# Antibody Fv design against a RelE/ParE family toxin

The target was a bacterial type II toxin-antitoxin system RelE/ParE family toxin.

Target sequence: MPKLEFTNAALRDYKKLASAMIDRINRSIDGLETNPLPPGHRKFTAEETLYRVRVGDYRIIYDYHDGSDTLTVTRIRHRREVYR

Starting Fv, numbered sequentially along each chain: VH: QVQLQQSGAEVMKPGASVKISCKGTGYDFADYFMEWVKQRPGHGLERIGEINPYDDLTNYNEKFRGKATFTADKSSKTAYMQLSSLTSEDSAVYYCARNDKDLDAMDYWGQGTSVTVSS VL: DVLMTQTPLSLPVSLGDQASISCRSSQSVLDDDGENRLEWYLQKPGQSPKLLIYKASNRFSGVPDRFSGSGSGTDFTLKISRVEAEDLGVYYCFQSDKAPDTFGGGTKLEIK

A model of the two together, with the target as the first chain:
């Protein structure tokens, strides 16, 4: 199981979550510790190890390497905050 | 009326462990991350890391991983930091500080806890 | 790690003078959302640090308007327009953009 880490940007995103979303986001992140590539994950780019999973109107964006003991959450963004 | 009250000074022997407490009153304790900061004379300030009391999520400066361990007890509104395997390098004043979620800054600080490790 | 370099290390002033303290980071602390993750703290003798400025230029509640912060990216300044006796102590800058979050080495403001 990979070690879970957060970037400073992800921690700032996390601190702003509404109470109703905190528990759902935490459950999704806990699931990533068990299975880093769950059903519904999407690769962000071919050259990077960035992935995303959906939790309601939010997206958890994370960095994960096969052969790495680390999964790093990089952002937790509302879909409306994904800019044009 | 936000107040962070830390436990008293500690004098410890090398190799021992110490646990520092920080009780937060005047606000909703579980809603704010608690930060920990080390101050050695002549070495300035170092941020050790933080804990979310709501769910016990922790984030450590890698320099302090394995040295410091954070816990929190929502029912007593108290955060804790344990320092293990003490050496003279651990002699310092240790602060807790609240991270204000809107400012994203350390807005209120505890009074500090002096830890002295003597041989 | 992001190195935060403060100058000067010691700043002797007369009461009523303007003081200016520099903080330079080894990497930009401008985050992906366009905010400078740079704070200023004052530690008075025998006291814990207190927040003065957050996001480079915003005064914390209760901080007198003689304190002002400026700068962006890697180069930041704290100014005190008219130094008072209660302003004496050590000033620290702090970045929280890139882990590990780091303090500057401090600038001691003292009466000459």
């Amino acid at each position: 199981m990979p070690k879970l880490e957060f970037t400073n940007a992800a921690l700032r995103d996390y601190k702003k979550l509404a109470s109703a979303m905190i528990d759902r986001i935490n459950r999704s992140i806990d699931g990533l510790e068990t299975n880093p590539l769950p059903p519904g994950h999407r690769k962000f780019t071919a050259e990077e190890t960035l992935y995303r999973v959906r939790v309601g109107d939010y997206r958890i964006i994370y960095d994960y390497h096969d052969g790495s003991d680390t999964l790093t959450v990089t952002r937790i963004r509302h879909r409306r905050e994904v800019y044009r | 009326q936000v107040q962070l009250q830390q436990s008293g000074a500690e004098v410890m022997k090398p190799g021992a462990s110490v646990k520092i407490s920080c009780k937060g009153t005047g606000y909703d304790f579980a809603d704010y991350f608690m930060e920990w900061v080390k101050q050695r004379p002549g070495h300035g300030l170092e941020r050790i890391g933080e804990i979310n009391p709501y769910d016990d999520l922790t984030n450590y400066n890698e320099k302090f991983r394995g040295k410091a361990t954070f816990t929190a007890d929502k029912s007593s509104k108290t955060a804790y930091m344990q320092l293990s395997s003490l050496t003279s390098e651990d002699s310092a004043v240790y602060y807790c500080a609240r991270n204000d979620k809107d400012l994203d800054a350390m807005d209120y600080w505890g009074q500090g806890t002096s830890v002295t490790v003597s041989s | 790690d992001v190195l935060m370099t403060q100058t000067p290390l010691s700043l002797p002033v007369s009461l009523g003078d303007q003081a200016s303290i520099s903080c330079r980071s080894s990497q930009s602390v401008l985050d992906d959302d366009g905010e400078n993750r740079l704070e200023w703290y004052l530690q008075k003798p025998g006291q814990s640090p207190k927040l003065l400025i957050y996001k480079a230029s915003n005064r914390f509640s209760g901080v007198p308007d003689r304190f002002s912060g400026s700068g962006s990216g890697t180069d930041f300044t704290l100014k005190i327009s008219r130094v008072e006796a209660e302003d004496l102590g050590v000033y620290y800058c702090f970045q929280s953009d890139k882990a590990p979050d780091t303090f500057g080495g401090g600038t001691k403001l003292e009466i000459k």

All structures were computed, and every gain, loss or tie in binding was a prediction rather than a measurement.

## Round 1: VH F33L + VL D31G

With VH F33L + VL D31G, the Fv was predicted to bind far less readily. In the parent (the best design so far), VH F33 packed against target Y14 and K15, and VL D31 formed a salt bridge with target R12. The variant could not be placed reliably on the toxin. Losing either the ring or the charge could have been responsible.

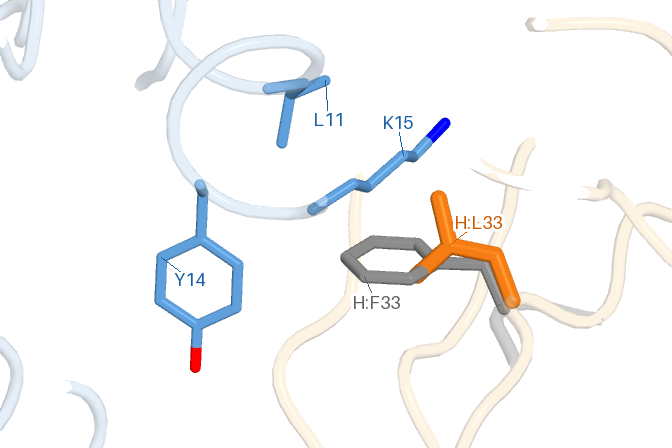
VH F33L overlaid on the parent's pose near target L11, Y14 and K15, with the old side chain gray, the new one orange and target residues blue. Dashes in these pictures mark polar contacts in a single prediction; only those that persist from model to model count as bonds in the text.

## Round 2: VL D33S + VL R37S

The takeaway for VL D33S + VL R37S was a sharp deterioration in predicted binding. In CDR-L1, D33 had formed salt bridges with target R75 and R77, while R37 lay against target R12, close to the like charges of R12 and K16. No dependable pose emerged. Any relief from repulsion was perhaps outweighed by lost salt bridges or packing.

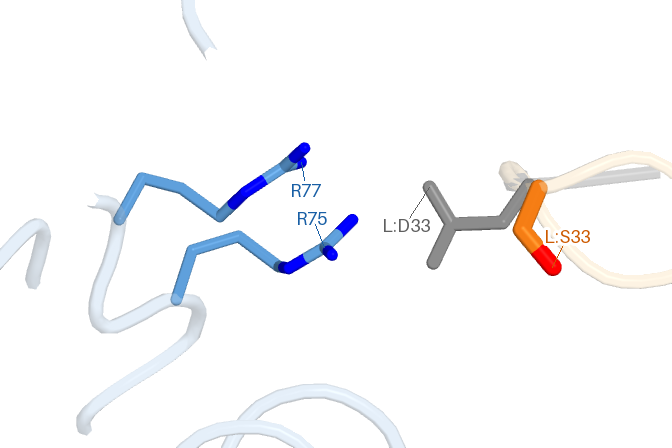
VL D33S superimposed on the parent's pose, with target R75 and R77.

## Round 3: VL D32Y

The VL D32Y variant, set against the parent, was a much weaker binder in the model. VL D32 had only grazed target R75, and the variant's placement was uncertain, so the contacts did not explain the drop.

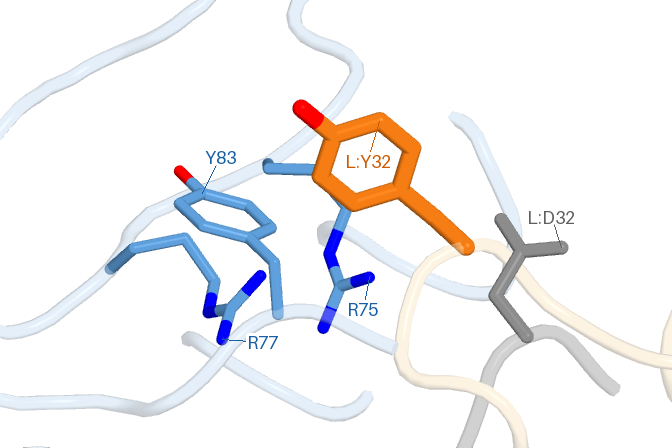
VL D32Y with target R75, R77 and Y83.

## Round 4: VH L57V + VL S96T

Faced with VH L57V + VL S96T, the parent remained the better predicted binder. VH L57 had packed on target F6, and VL S96 made backbone hydrogen bonds with target N8 and R12. Both replacements branch close to the backbone, which might have disturbed the loops, but there was no trustworthy pose to check.

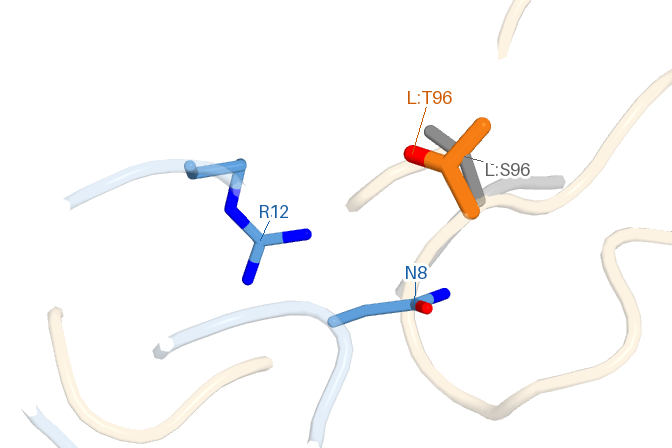
VL S96T with target N8 and R12.

## Round 5: VH F33Y + VL K98R

Given VH F33Y + VL K98R, the variant was expected to fall far short of the parent. The first mutation added a hydroxyl to the ring lying on target Y14 and K15, and the second enlarged a side chain that only brushed target N8. Although both were conservative, the model settled on no clear binding mode, and neither could be blamed alone.

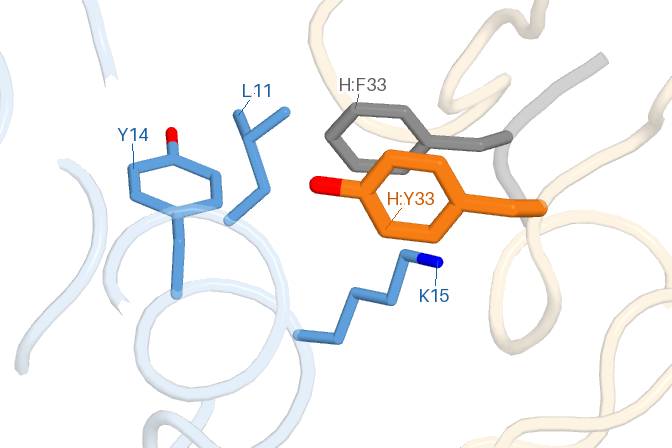
VH F33Y with target L11, Y14 and K15.

## Round 6: VH N59Q

Carrying VH N59Q, the Fv was predicted to bind more readily. Glutamine packed on target L11 as asparagine had, and nearby VH L57 gained a contact with target Y14. The extra methylene may have let CDR-H2 sit more snugly on this hydrophobic patch. The variant became the parent.

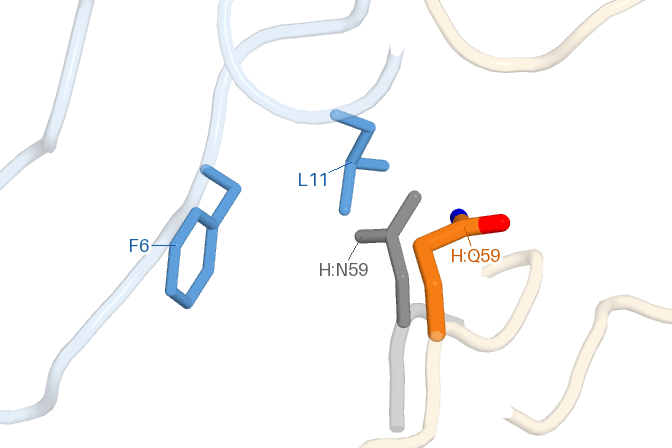
VH N59Q with target F6 and L11.

## Round 7: VH L57I + VL D97E

For VH L57I + VL D97E, computed binding deteriorated severely. VH L57 had rested on target F6 and Y14. VL D97, salt-bridged to target R12 at the start, made only marginal contact with N8 and R12 in this parent. Both mutations kept the chemistry and changed the shape, hinting at a tight fit, though the pose was too uncertain to show where.

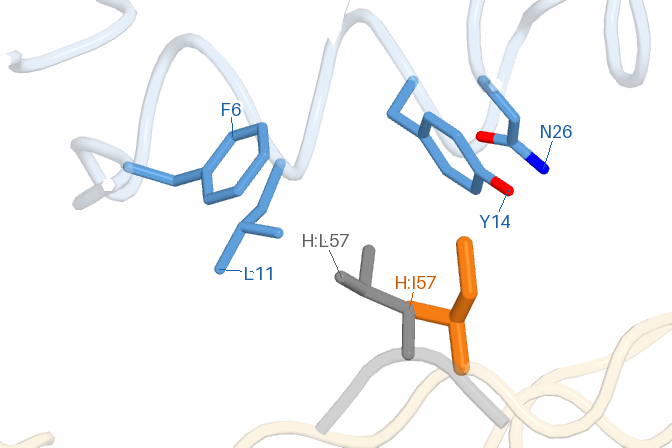
VH L57I with target F6, L11, Y14 and N26.

## Round 8: VH F33H

The VH F33H variant was modelled as a weaker binder than the parent. Histidine still packed on target Y14 and K15, so the list of partners did not explain the loss. Its smaller, more polar ring probably suited the tyrosine ring and the lysine's aliphatic stem less well than phenylalanine did.

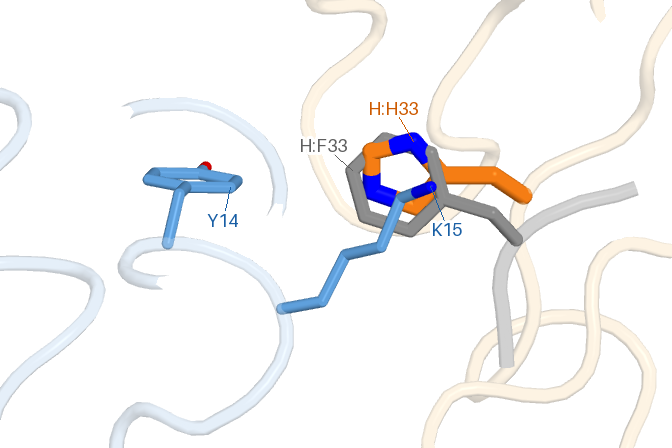
VH F33H with target Y14 and K15.

## Round 9: VH D104F + VL R37W

With VH D104F + VL R37W in place, the parent was outperformed in predicted binding. VH D104 in CDR-H3 had packed on target R12 and formed a salt bridge with K16, whereas phenylalanine lay against R12, K15 and K16. VL W37 kept the packing on target R12 without arginine's like charge.

Elsewhere, VH Y54 gained a contact with target S19, and VL D33 was no longer close to the like-charged target D13. Two more salt bridges disappeared: VL D31 to target R12 and VL D33 to target R77.

Aromatic rings can cover the long stems of arginine and lysine and attract their charges, which plausibly outweighed these losses. Credit belonged to the pair, and both mutations were carried forward.

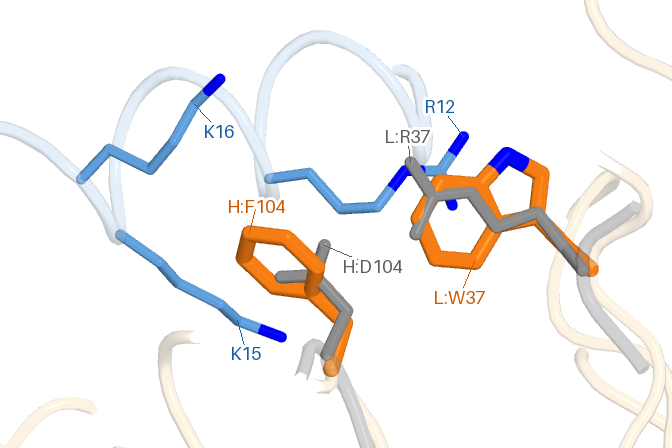
VH D104F + VL R37W with target R12, K15 and K16.

## Round 10: VH F33R + VH Y54I

Given VH F33R + VH Y54I, the variant was expected to trail the parent by a wide margin. VH F33 had packed on target Y14 and K15, while VH Y54 covered target S19, I22 and D23 and hydrogen-bonded to D23. No convincing complex was obtained. Arginine would put a positive charge beside target K15, and isoleucine lacks both ring and hydroxyl, so either could have hurt.

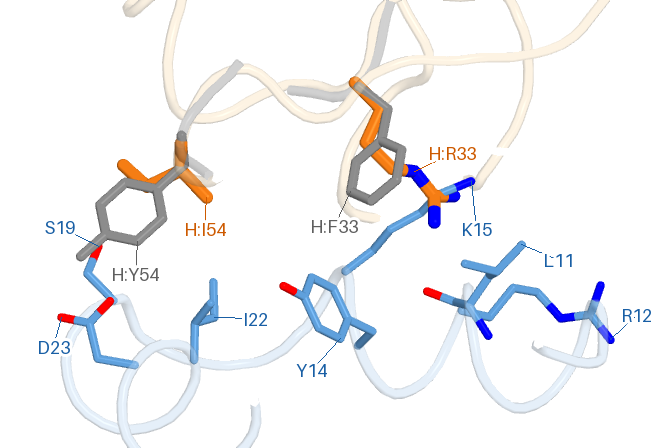
VH F33R + VH Y54I overlaid on the parent's pose, with target L11, R12, Y14, K15, S19, I22 and D23.

## Round 11: VH D55S

After VH D55S, the Fv was predicted to bind more readily. Aspartate had hydrogen-bonded to target Y14 and N26, and serine kept only the bond to Y14. The contacts alone did not account for the gain, though a neutral hydroxyl may be less costly to bury than a carboxylate. This variant became the parent.

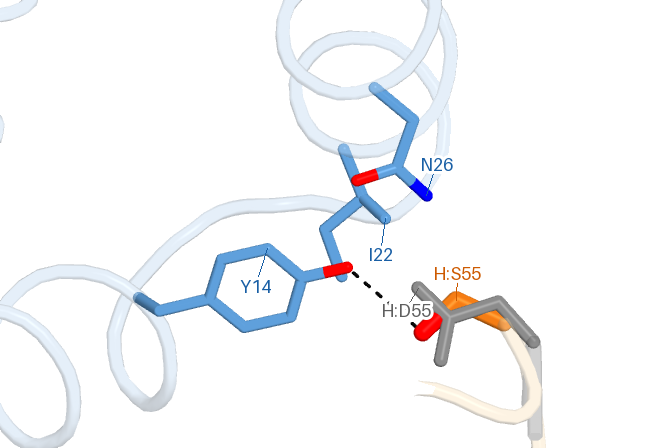
VH D55S with target Y14, I22 and N26.

## Round 12: VL D33E

The takeaway for VL D33E was that predicted binding held roughly steady. Aspartate had formed a salt bridge with target R75, and the longer glutamate reached R77 as well. Its added flexibility may have offset the extra bridge. The parent kept D33.

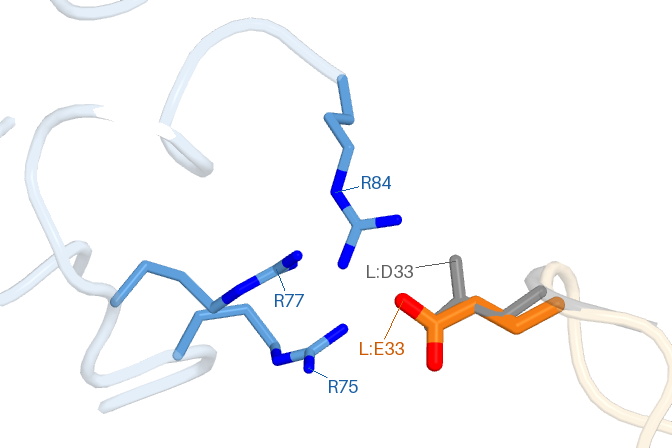
VL D33E with target R75, R77 and R84.

## Round 13: VH N52W

The VH N52W variant came out as a far weaker predicted binder than the parent. Asparagine had only skimmed target Y14 and I22, and tryptophan packed on both. The VL D31 salt bridge to target R12 also returned. However, VH Y54 lost its packing on target S19 and D23 and its hydrogen bond to D23, suggesting that the bulky indole displaced a more valuable neighbor.

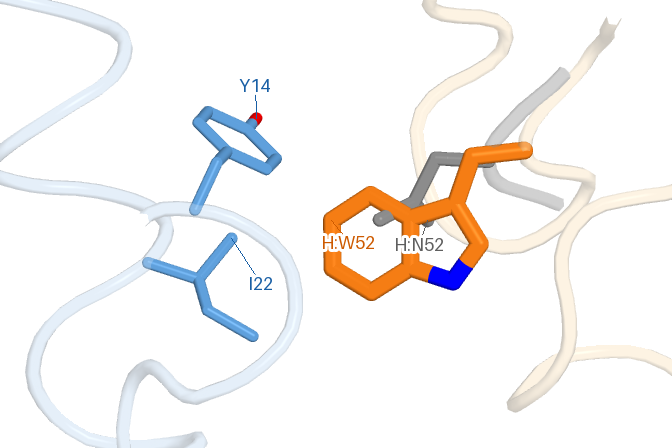
VH N52W with target Y14 and I22.

## Round 14: VH L57I + VH F104G

Against VH L57I + VH F104G, the parent was the better binder in the prediction. Isoleucine retained leucine's contacts with target F6 and Y14, but glycine gave up all the packing on target R12, K15 and K16. VH Y54 also lost target S19.

New packing of VH F33 on target L11 did not compensate, nor did salt bridges from VH R65 to target E5 and from VL D31 to target R12. The missing ring was a plausible cause, although L57I could have contributed.

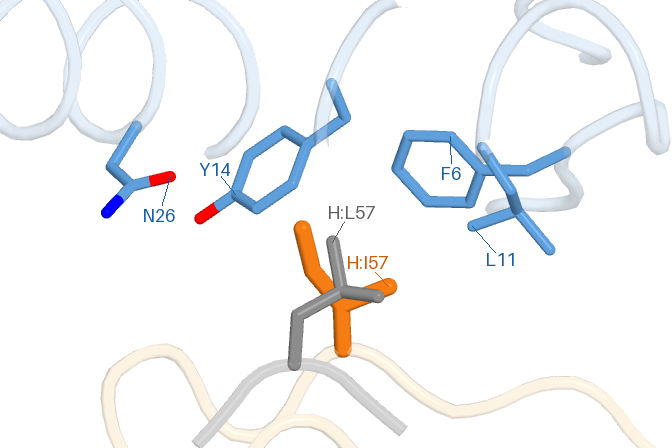
VH L57I with target F6, L11, Y14 and N26.

## Round 15: VH E35P + VH Y54T

Given VH E35P + VH Y54T, the variant was expected to fall short of the parent. VH position 35 had no lasting target contact before or after. VH T54 kept none of tyrosine's contacts with target S19, I22 and D23. VH N99 also stopped packing on target K15, while VH Q59 gained a hydrogen bond to the backbone of target F6. Threonine was probably too short, and proline may also have distorted the VH backbone.

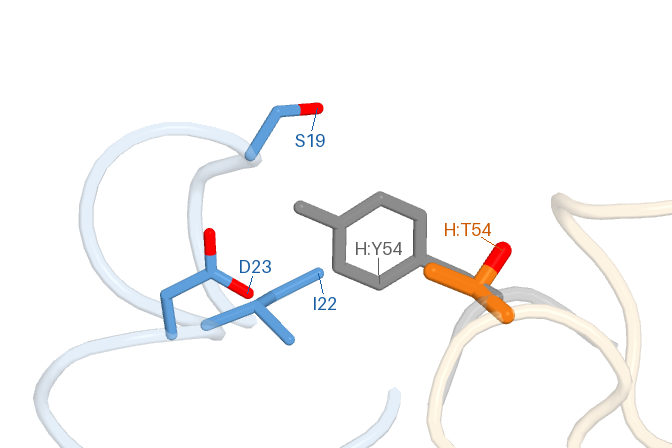
VH Y54T with target S19, I22 and D23.

## Final design

The best design came from round 11 and carried VH D55S + VH N59Q + VH D104F + VL R37W. It was predicted to bind far better than the starting Fv, with moderate confidence in the modelled interface.

Final sequence: VH: QVQLQQSGAEVMKPGASVKISCKGTGYDFADYFMEWVKQRPGHGLERIGEINPYSDLTQYNEKFRGKATFTADKSSKTAYMQLSSLTSEDSAVYYCARNDKDLFAMDYWGQGTSVTVSS VL: DVLMTQTPLSLPVSLGDQASISCRSSQSVLDDDGENWLEWYLQKPGQSPKLLIYKASNRFSGVPDRFSGSGSGTDFTLKISRVEAEDLGVYYCFQSDKAPDTFGGGTKLEIK

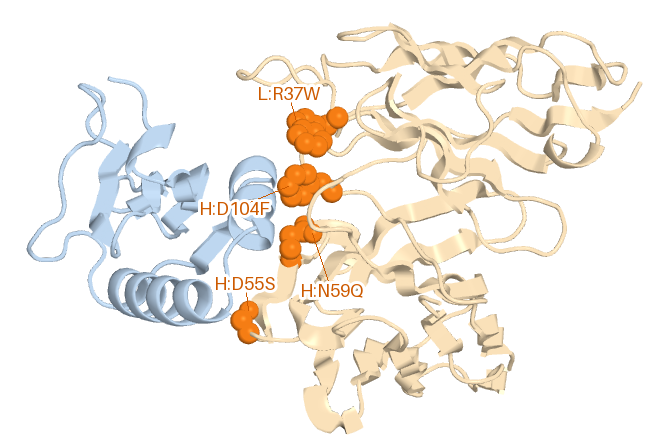
The final complex, with the target pale blue, the Fv pale orange and side chains that differ from the start as orange spheres.

## What the target wanted from a binder

The predictions favored aromatic cover on the target's helical surface: VH F33 on Y14 and K15, VH Y54 on S19, I22 and D23, and the pair VH F104 and VL W37 around R12. Every variant replacing VH F33 or Y54 fared worse, though only F33H was tested alone.

In CDR-H2, they favored a small neutral hydroxyl at VH 55 for target Y14, and glutamine at VH 59 against target L11. Leucine at VH 57 covered target F6 and Y14, and its branched replacements appeared only in unsuccessful pairs.

The retained polar contacts were VH E50 and N99 with target K15, the VL S96 backbone with target N8 and R12, and VL D101 with target N8. Either acid served at VL 33, facing target R75.

The predictions argued against tryptophan at VH 52, tyrosine at VL 32, and judging a design by its salt bridges, since modelled binding improved when some were lost and stayed level when one was added.